# Reading a nanobody interface on a Neisseriales transcriptional repressor

The surface in question is a helical patch toward the N-terminal end of a transcriptional repressor from Neisseriales. It mixes leucine and isoleucine with acidic and neutral polar side chains. The binder is a 113-residue nanobody.

Target sequence, possibly one domain of the protein: MQTLDNLLTYCQNNNIQLTEQQTLLLDIILQSAHPISATELLDALKIHNPKANRMTIHRGLERLTEQSLIHKIQFNNTYSICQHISNHNCQMLVCIKCNNQTEIHSHNLCHSLNRLHQDYQFTVTSPIEITGICNQCNSKQ

Starting nanobody: EVQLVESGGGVVQPGGSLRLSCVASRISISKSIMAWYRQTPGNQRDWLATIISSGYTRYADSVKGRFTVSRDNAKNTVYLQMNSLRPEDTALYYCRDYRPDYWGQGTLVTVSS

Predicted complex (target, then binder):
């Protein structure tokens, strides 16, 4: 499980300078039980900084995503913590029923993605998002 | 040279309390992200708590409810109030400034069983 200490240590080791508001935003995403939207993040951030606005959130989310500290989930425009911040070939499993996200390291999938550079001269720069239905939601059918 | 100096360690009985201090010199902690760690021999340093400049805090589950981190910017000092101490809290306690990455020398806390 990712922790705030690990994320801050990573930032220090990689000369990533986060503002106090970006640090708060990062921790709010970390503490969320589910991937969280920009609107929900703004509401939560305003508890600690009443002057926060959508521009602040947009800039902060862009910065955190660029630094691979969080993942943007395209399916529903939500954000989650990167559990493996040094591995861009990971896969994200996103349940379309409950919106839960799981970051995985399938050895076979990682190998296939790594071959894209050799086979197609294409560099993968972010985790692959895979949408489907989780076992828990399948059991409820 | 930048220094973080911990103090307030000592010997205490189970159930007792201690307050640790971390005084910074040659830097202002008013904009720093500060943390407390502890270490037992042969083990990694364990993160305990983080406090950012605004006073926002986070705690490790093992100390939540018993330990409180705070800061006094006028004294350039971060505190760790340790209540309901247990024998497993016996360790060398360090403070840290994440940016720039500085560590103190540690202060020893012994909780006798």
């Amino acid at each position: 499980m990712q922790t705030l200490d690990n994320l801050l240590t990573y930032c220090q080791n990689n000369n990533i300078q986060l503002t106090e508001q970006q640090t708060l935003l990062l921790d709010i995403i970390l503490q969320s039980a589910h991937p969280i939207s920009a609107t929900e993040l703004l509401d939560a951030l305003k508890i600690h900084n009443p002057k926060a606005n959508r521009m602040t959130i947009h800039r902060g989310l862009e910065r955190l995503t660029e630094q691979s500290l969080i993942h943007k989930i395209q399916f529903n425009n939500t954000y989650s913590i990167c559990q493996h911040i040094s591995n861009h070939n990971c896969q994200m499993l996103v349940c379309i029923k409950c919106n839960n996200q799981t970051e995985i390291h399938s050895h076979n999938l990682c190998h296939s993605l790594n071959r894209l550079h050799q086979d197609y001269q294409f560099t993968v720069t972010s985790p692959i998002e895979i949408t489907g239905i989780c076992n828990q939601c399948n059991s409820k059918q | 040279e930048v220094q973080l100096v911990e103090s307030g360690g000592g010997v205490v009985q189970p159930g007792g309390s201690l307050r640790l201090s971390c005084v910074a010199s040659r830097i202002s902690i008013s904009k720093s992200i500060m943390a407390w760690y502890r270490q037992t021999p042969g083990n990694q340093r364990d993160w305990l708590a983080t406090i950012i400049s605004s006073g926002y805090t986070r705690y490790a589950d093992s100390v939540k409810g018993r330990f409180t981190v705070s800061r006094d910017n006028a004294k350039n000092t971060v505190y760790l109030q340790m209540n309901s101490l247990r024998p497993e809290d016996t360790a060398l306690y360090y403070c840290r400034d994440y940016r720039p990455d500085y560590w103190g020398q540690g202060t020893l806390v012994t909780v006798s069983s």

Every structure and every effect on binding described here is computed, with no experiment behind it. Residues are numbered sequentially along each chain, without an antibody numbering scheme.

The patch comprises target residues L4, D5, L8, T9, Q12, E20, T23, L24, D27, I28, Q31 and H48. A script chooses the substitutions, all in the nanobody, and each mutant is built from and compared with the current lead, the best design so far. We begin with the starting nanobody, which the modelling cannot place reliably on the target.

## CDR2 and its CDR3 neighbours

What happens when S53G and R58N go into CDR2 together?

Prediction: the pair is harmful. One substitution removes a hydroxyl side chain and the other a positive charge, but neither parent nor mutant has a trustworthy bound position, so contacts cannot explain the decline. The starting design stays.

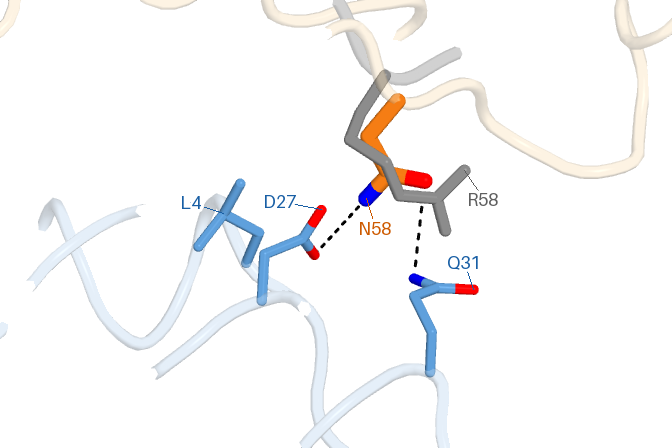
R58N near target L4, D27 and Q31, with the old side chain gray, the new one orange and target residues blue, as in all the close-ups. Throughout, dashed lines are the polar contacts of just the one model drawn; the description keeps to bonds found in a majority of the models.

How does R58Q fare alongside Y98F and R99L in CDR3?

Prediction: the modelled interface deteriorates. The nanobody gives up two positive charges and a hydroxyl, and its placement remains uncertain. No particular contact can be blamed, and the mutant is dropped.

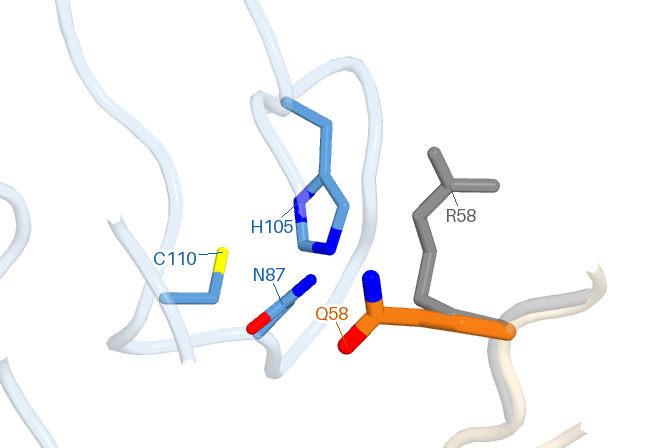
R58Q with target N87, H105 and C110, the old binder superimposed on the new pose.

What does G55T do on its own in CDR2?

Prediction: the modelled interface improves greatly. The nanobody now has a well-defined position, in which the backbone of its T55 hydrogen-bonds to target H48. Glycine has the same backbone groups, so the benefit may come from threonine restricting a flexible loop to a suitable shape. This mutant becomes the current lead.

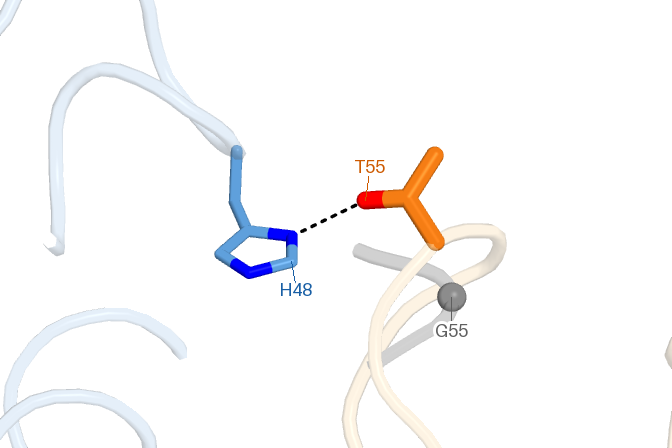
G55T beside target H48, with the old binder overlaid on the new pose.

What if T50H and S53G in CDR2 are combined with D101S in CDR3?

Prediction: the combination is helpful. Nanobody H50 keeps threonine's contact with target L4 and adds a hydrogen bond to target D27, whose carboxylate suits a histidine donor. G53 only grazes target E20, where serine rested, and S101 lets go of target Q12.

Elsewhere, nanobody Y98 gains contact with target D5. Nanobody Y37 and R96 lose hydrogen bonds to target D5 and T9 respectively, and R58 loses its salt bridge to target D27. The new histidine bond is a plausible source of the gain, but no mutant isolates it. All three substitutions enter the current lead.

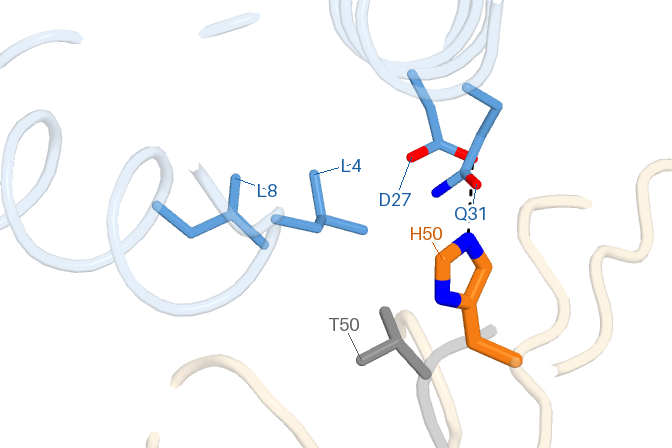
T50H among target L4, L8, D27 and Q31.

## CDR2 around target D27 and H48

What is the effect of T55P?

Prediction: it is very harmful. Threonine's hydrogen bond to target H48 gives way to a glancing contact, and nanobody I52 comes away from target T23 and D27. Nanobody Y37 and R58 recover their bonds to target D5 and D27, but that does not compensate. Proline has no backbone NH or hydroxyl and constrains the chain differently, which may explain the loss. T55 stays.

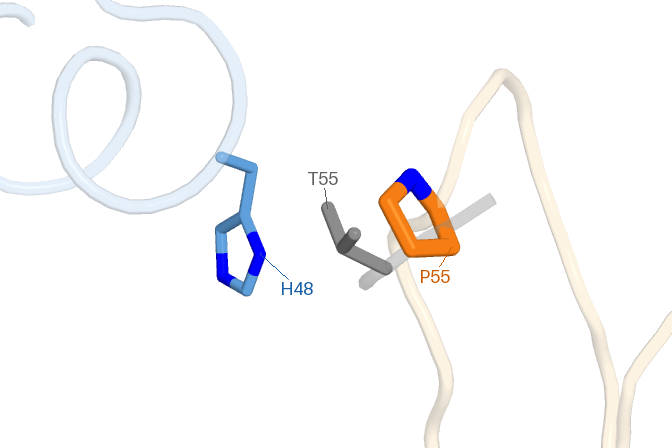
T55P next to target H48.

How do Y56R in CDR2 and R99K in CDR3 behave together?

Prediction: the modelled interface deteriorates sharply, and the nanobody can no longer be placed reliably. In the current lead, Y56 lies against target L24, D27, I28 and H48, hydrogen-bonding to D27 and the backbone of I28. Nanobody R99 rests on target L8. Arginine is probably a poor stand-in for an aromatic ring on this partly hydrophobic spot, although the lysine may also contribute. Neither is kept.

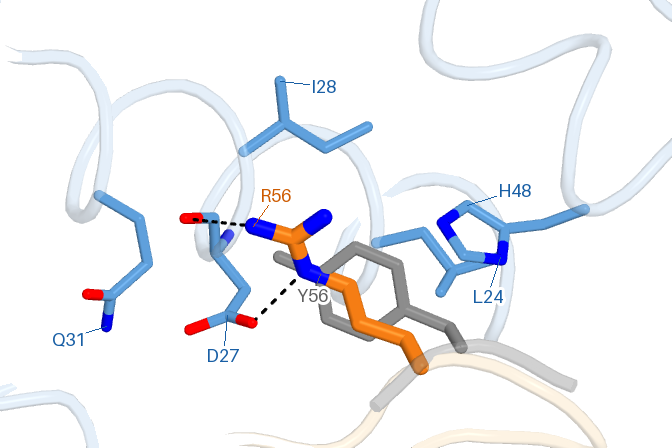
Y56R with target L24, D27, I28, Q31 and H48.

And Y56I by itself?

Prediction: this substitution is severely harmful, again leaving no dependable bound arrangement. Isoleucine is hydrophobic, but it lacks tyrosine's reach, flat face and hydroxyl. The site around target L24, D27 and I28 seems to need packing and hydrogen bonding from the same side chain. Y56 is retained.

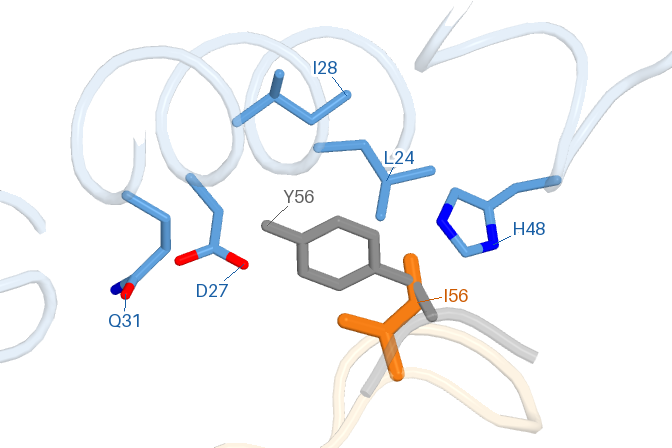
Y56I with target L24, D27, I28, Q31 and H48.

What comes of H50Q, G53P and T55L, all in CDR2?

Prediction: the modelled interface deteriorates badly. The parent's H50 contacts target L4 and D27, its G53 brushes target E20, and its T55 bonds to target H48, whereas the mutant has no reliable placement. Changing two hydrogen-bonding residues while inserting a proline could upset the whole loop, but the blame cannot be divided. The current lead stands.

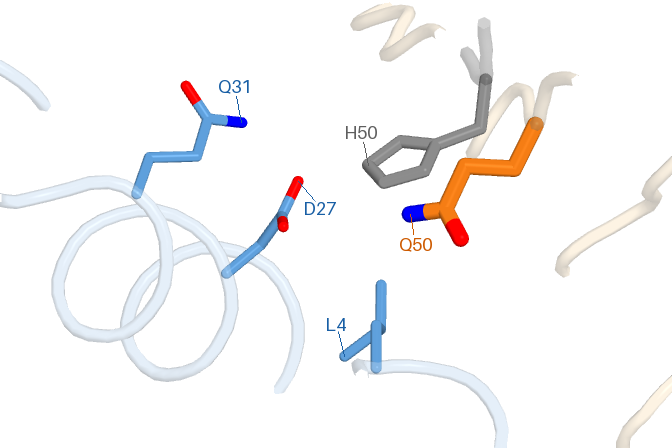
H50Q near target L4, D27 and Q31.

## Across the three loops

What do I33G in CDR1, I52Y in CDR2 and R96N in CDR3 do together?

Prediction: the set is very harmful, and the binding position becomes uncertain. In the parent, I33 skims target L4, L8 and T23, I52 nestles against target T23, L24 and D27, and R96 forms a salt bridge with target D5. A cavity from glycine, crowding from tyrosine and the missing charge are all possible causes. None of the three is adopted.

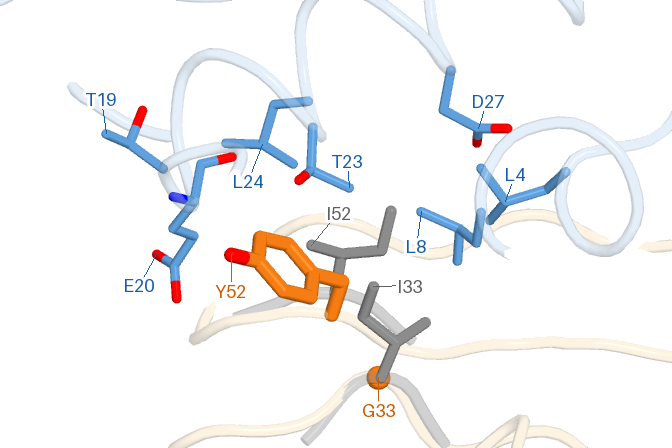
I52Y and I33G, overlaid on the earlier design's pose, near target L4, L8, E20, T23, L24 and D27.

How does S28D in CDR1 pair with R58A in CDR2?

Prediction: the modelled interface improves. Nanobody position 28 has no lasting target contact as either serine or aspartate, and A58 sits against target Q31 as arginine did. Nanobody H50 now packs against target D27 as well as bonding to it, while Y98 loses its contact with target D5.

Arginine had already lost its salt bridge in the current lead, so trimming it may cost little and let the histidine settle closer. That is an inference, since the substitutions are not tested separately. Both are carried forward.

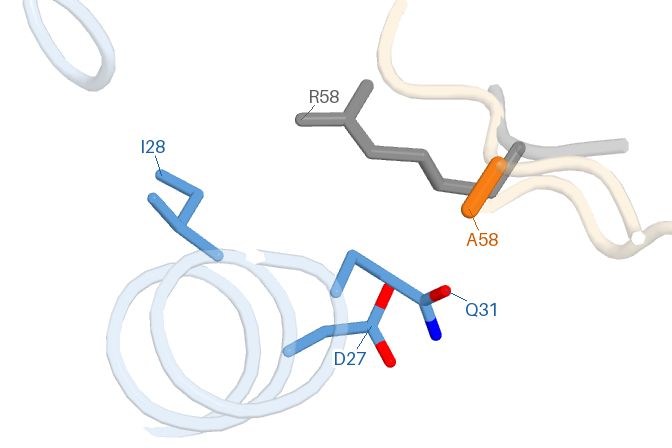
R58A beside target D27, I28 and Q31.

What about I33P, H50Y and Y98W, one in each loop?

Prediction: the modelled interface deteriorates steeply, with no reliable placement left. The parent's H50 fits against target L4 and D27, its Y98 covers target L4 and L8, and its I33 lightly meets the same leucines and target T23. Two larger rings may overcrowd this area, or proline may distort CDR1. The mutant is set aside.

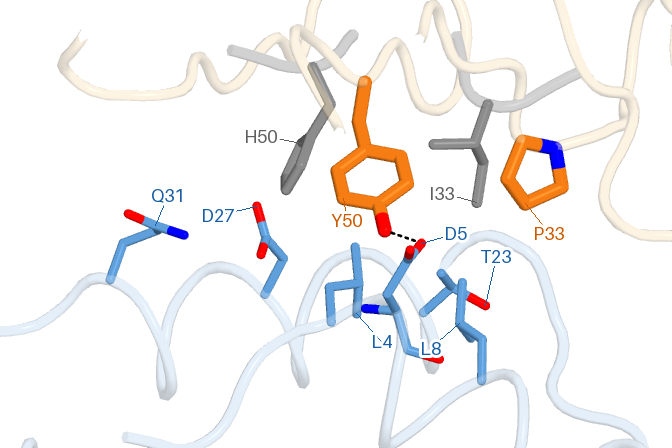
H50Y and I33P with target L4, D5, L8, T23, D27 and Q31.

## CDR2 facing target Q31 and E20

What happens with T55S and A58G, each of which removes a methyl group?

Prediction: together they are harmful. Nanobody S55 preserves the hydrogen bond to target H48, but G58 only grazes target D27 and Q31, where alanine sat firmly on Q31. Thinner packing or a more flexible loop could be responsible. T55 and A58 remain.

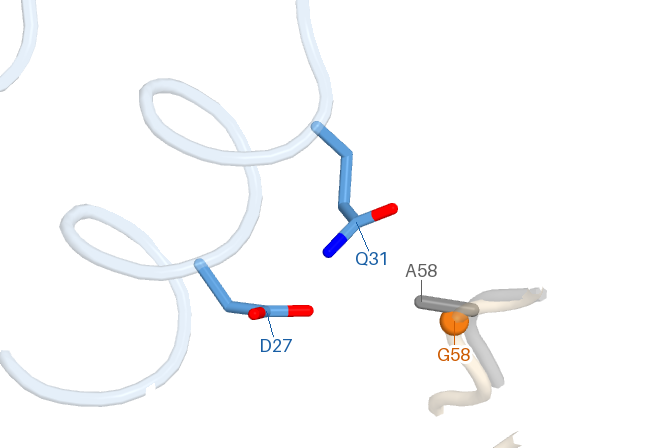
A58G near target D27 and Q31.

How does the interface respond to G53D?

Prediction: the modelled interface deteriorates. Glycine makes only faint contact with target E20, while aspartate brings a negative charge close to that glutamate. Repulsion between the carboxylates is a likely cost, and G53 is kept.

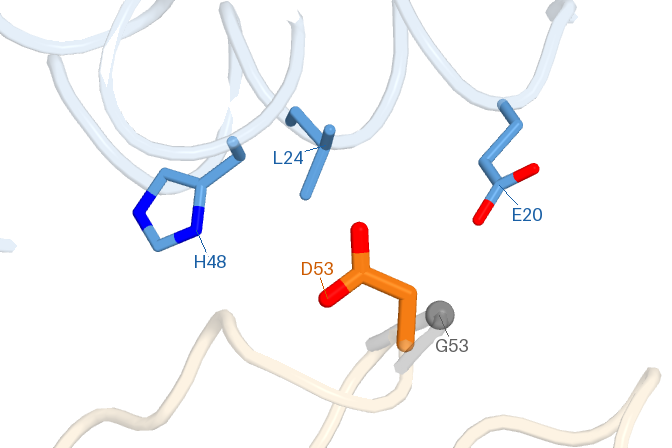
G53D with target E20, L24 and H48.

## The loops along the first target helix and nearby

What is the result of H50T with R99L?

Prediction: the pair is strongly harmful, and the model loses its well-defined binding position. In the current lead, R99 forms a salt bridge with target D5, hydrogen-bonds to the D5 backbone and to target T9 and Q12, and lies along target L8. Leucine could offer packing but none of those side-chain bonds.

Threonine at nanobody position 50 also removes the histidine that bonds to target D27. An earlier lead was well placed with T50, which points toward R99L as the larger problem without proving it. Both are discarded.

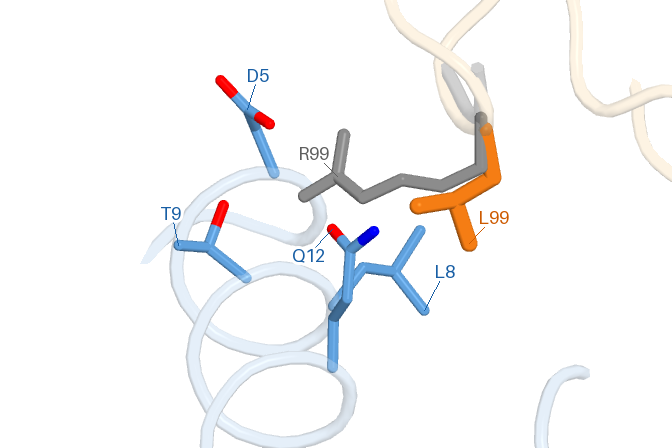
R99L, superimposed on the earlier design's pose, with target D5, L8, T9 and Q12.

How do I33L and G53H fare together?

Prediction: the modelled interface deteriorates. Nanobody L33 still skims target L8 and T23 but no longer reaches target L4. H53 packs against target E20 and hydrogen-bonds to it, much more contact than glycine makes. The contacts do not readily explain the decline, and the current lead is unchanged.

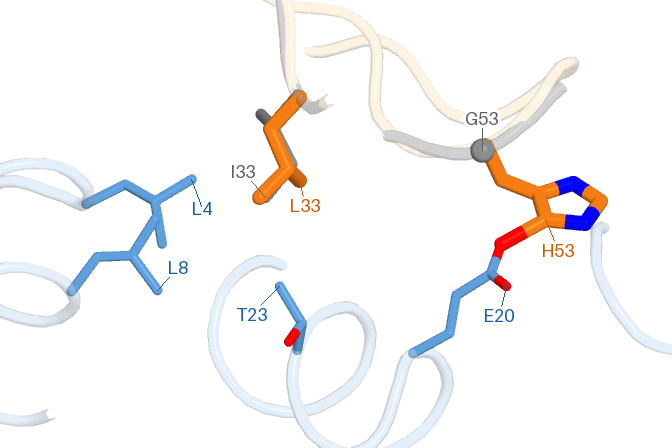
I33L and G53H among target L4, L8, E20 and T23.

## The rim and centre of the contact area

What does Y59L do at the end of CDR2?

Prediction: it is harmless, with essentially no change in the modelled interface. Tyrosine just brushes target Q31, and leucine makes no consistent target contact, so this position appears to contribute little. With no gain from the swap, Y59 stays.

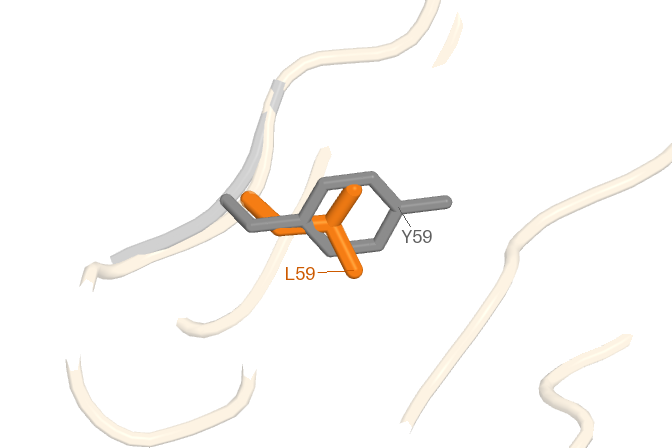
Y59L, with no target residue near enough to be drawn.

What follows from I33W in CDR1?

Prediction: the substitution is harmful. Where isoleucine makes only light contacts, tryptophan presses against target L8, E20 and T23 and hydrogen-bonds to E20. However, nanobody H50 stops packing against target D27, and I52 pulls away from target T23 and D27. The bulky ring seems to gain its contacts by displacing more valuable ones in CDR2. I33 is retained.

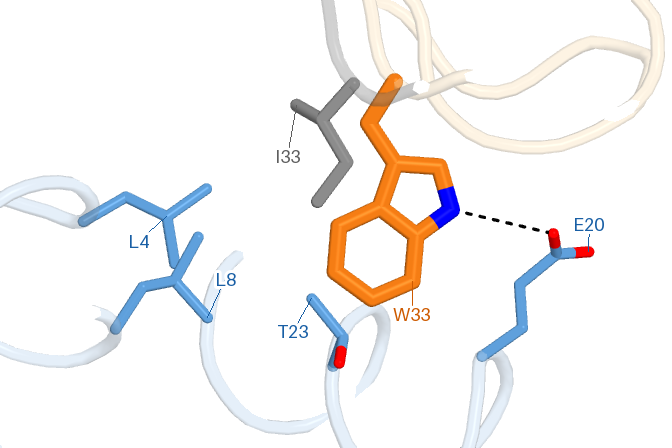
I33W with target L4, L8, E20 and T23.

What happens when CDR2 takes H50L, I52T and A58Q?

Prediction: the modelled interface deteriorates markedly, and the nanobody's placement becomes unreliable. Leucine cannot reproduce histidine's hydrogen bond to target D27. Threonine offers less hydrophobic surface than I52 to target T23 and L24, and glutamine adds bulk where A58 meets target Q31. Any of these could matter, and none is carried forward.

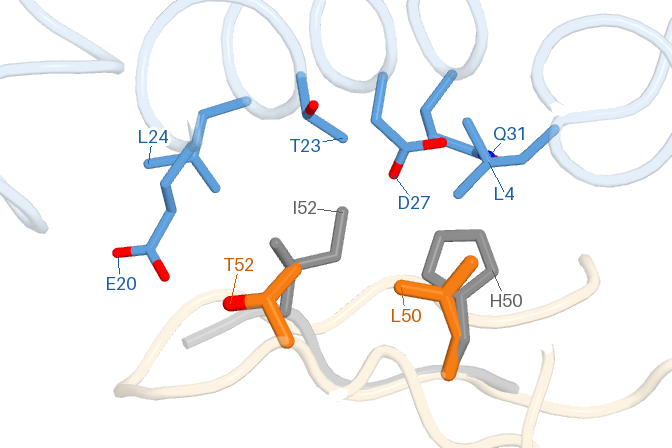
I52T and H50L, overlaid on the earlier design's pose, near target L4, E20, T23, L24, D27 and Q31.

## What this target wants from a binder

The best design carries S28D, T50H, S53G, G55T, R58A and D101S. Its modelled interface is far better than the starting nanobody's and is predicted with confidence, though whether it really binds is unknown.

Final nanobody: EVQLVESGGGVVQPGGSLRLSCVASRIDISKSIMAWYRQTPGNQRDWLAHIIGSTYTAYADSVKGRFTVSRDNAKNTVYLQMNSLRPEDTALYYCRDYRPSYWGQGTLVTVSS

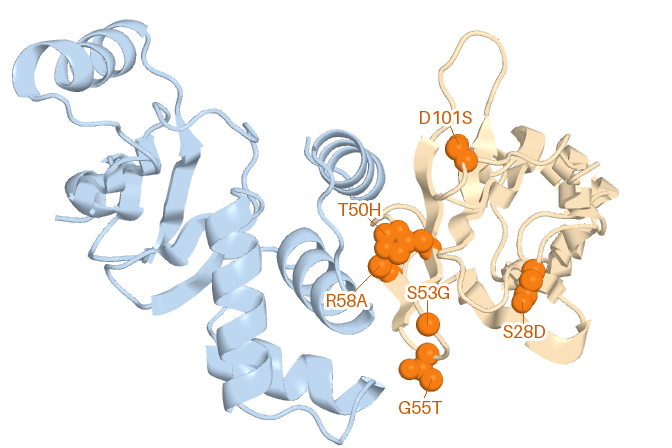
The whole final complex, with the target pale blue, the binder pale orange and the side chains that differ from the start as orange spheres.

The predictions favor a CDR2 that combines packing with hydrogen bonding around target D27. Nanobody Y56 bonds to that aspartate while covering target L24, I28 and H48, and H50 bonds to it while touching target L4. I52 adds a medium-sized hydrophobic side chain against target T23 and L24. Threonine suits nanobody position 55, beside target H48, and a small alanine suffices at position 58, against target Q31. The clearest evidence is for T55 and Y56, which are tested by single substitutions.

In CDR3, the models favor positive charge facing target D5, supplied by R96 and R99, with R99 also bonding to target T9 and Q12. The ring of nanobody Y98 covers target L4 and L8. These residues change only in combinations, so their individual importance is less certain.

The predictions argue against proline at nanobody position 55, loss of the tyrosine at 56, a negative charge at 53 next to target E20, and tryptophan's bulk at 33. Both mutants that add a hydrogen bond to target E20 do worse overall, so an extra contact appears to be no substitute for preserving the fit around target D27.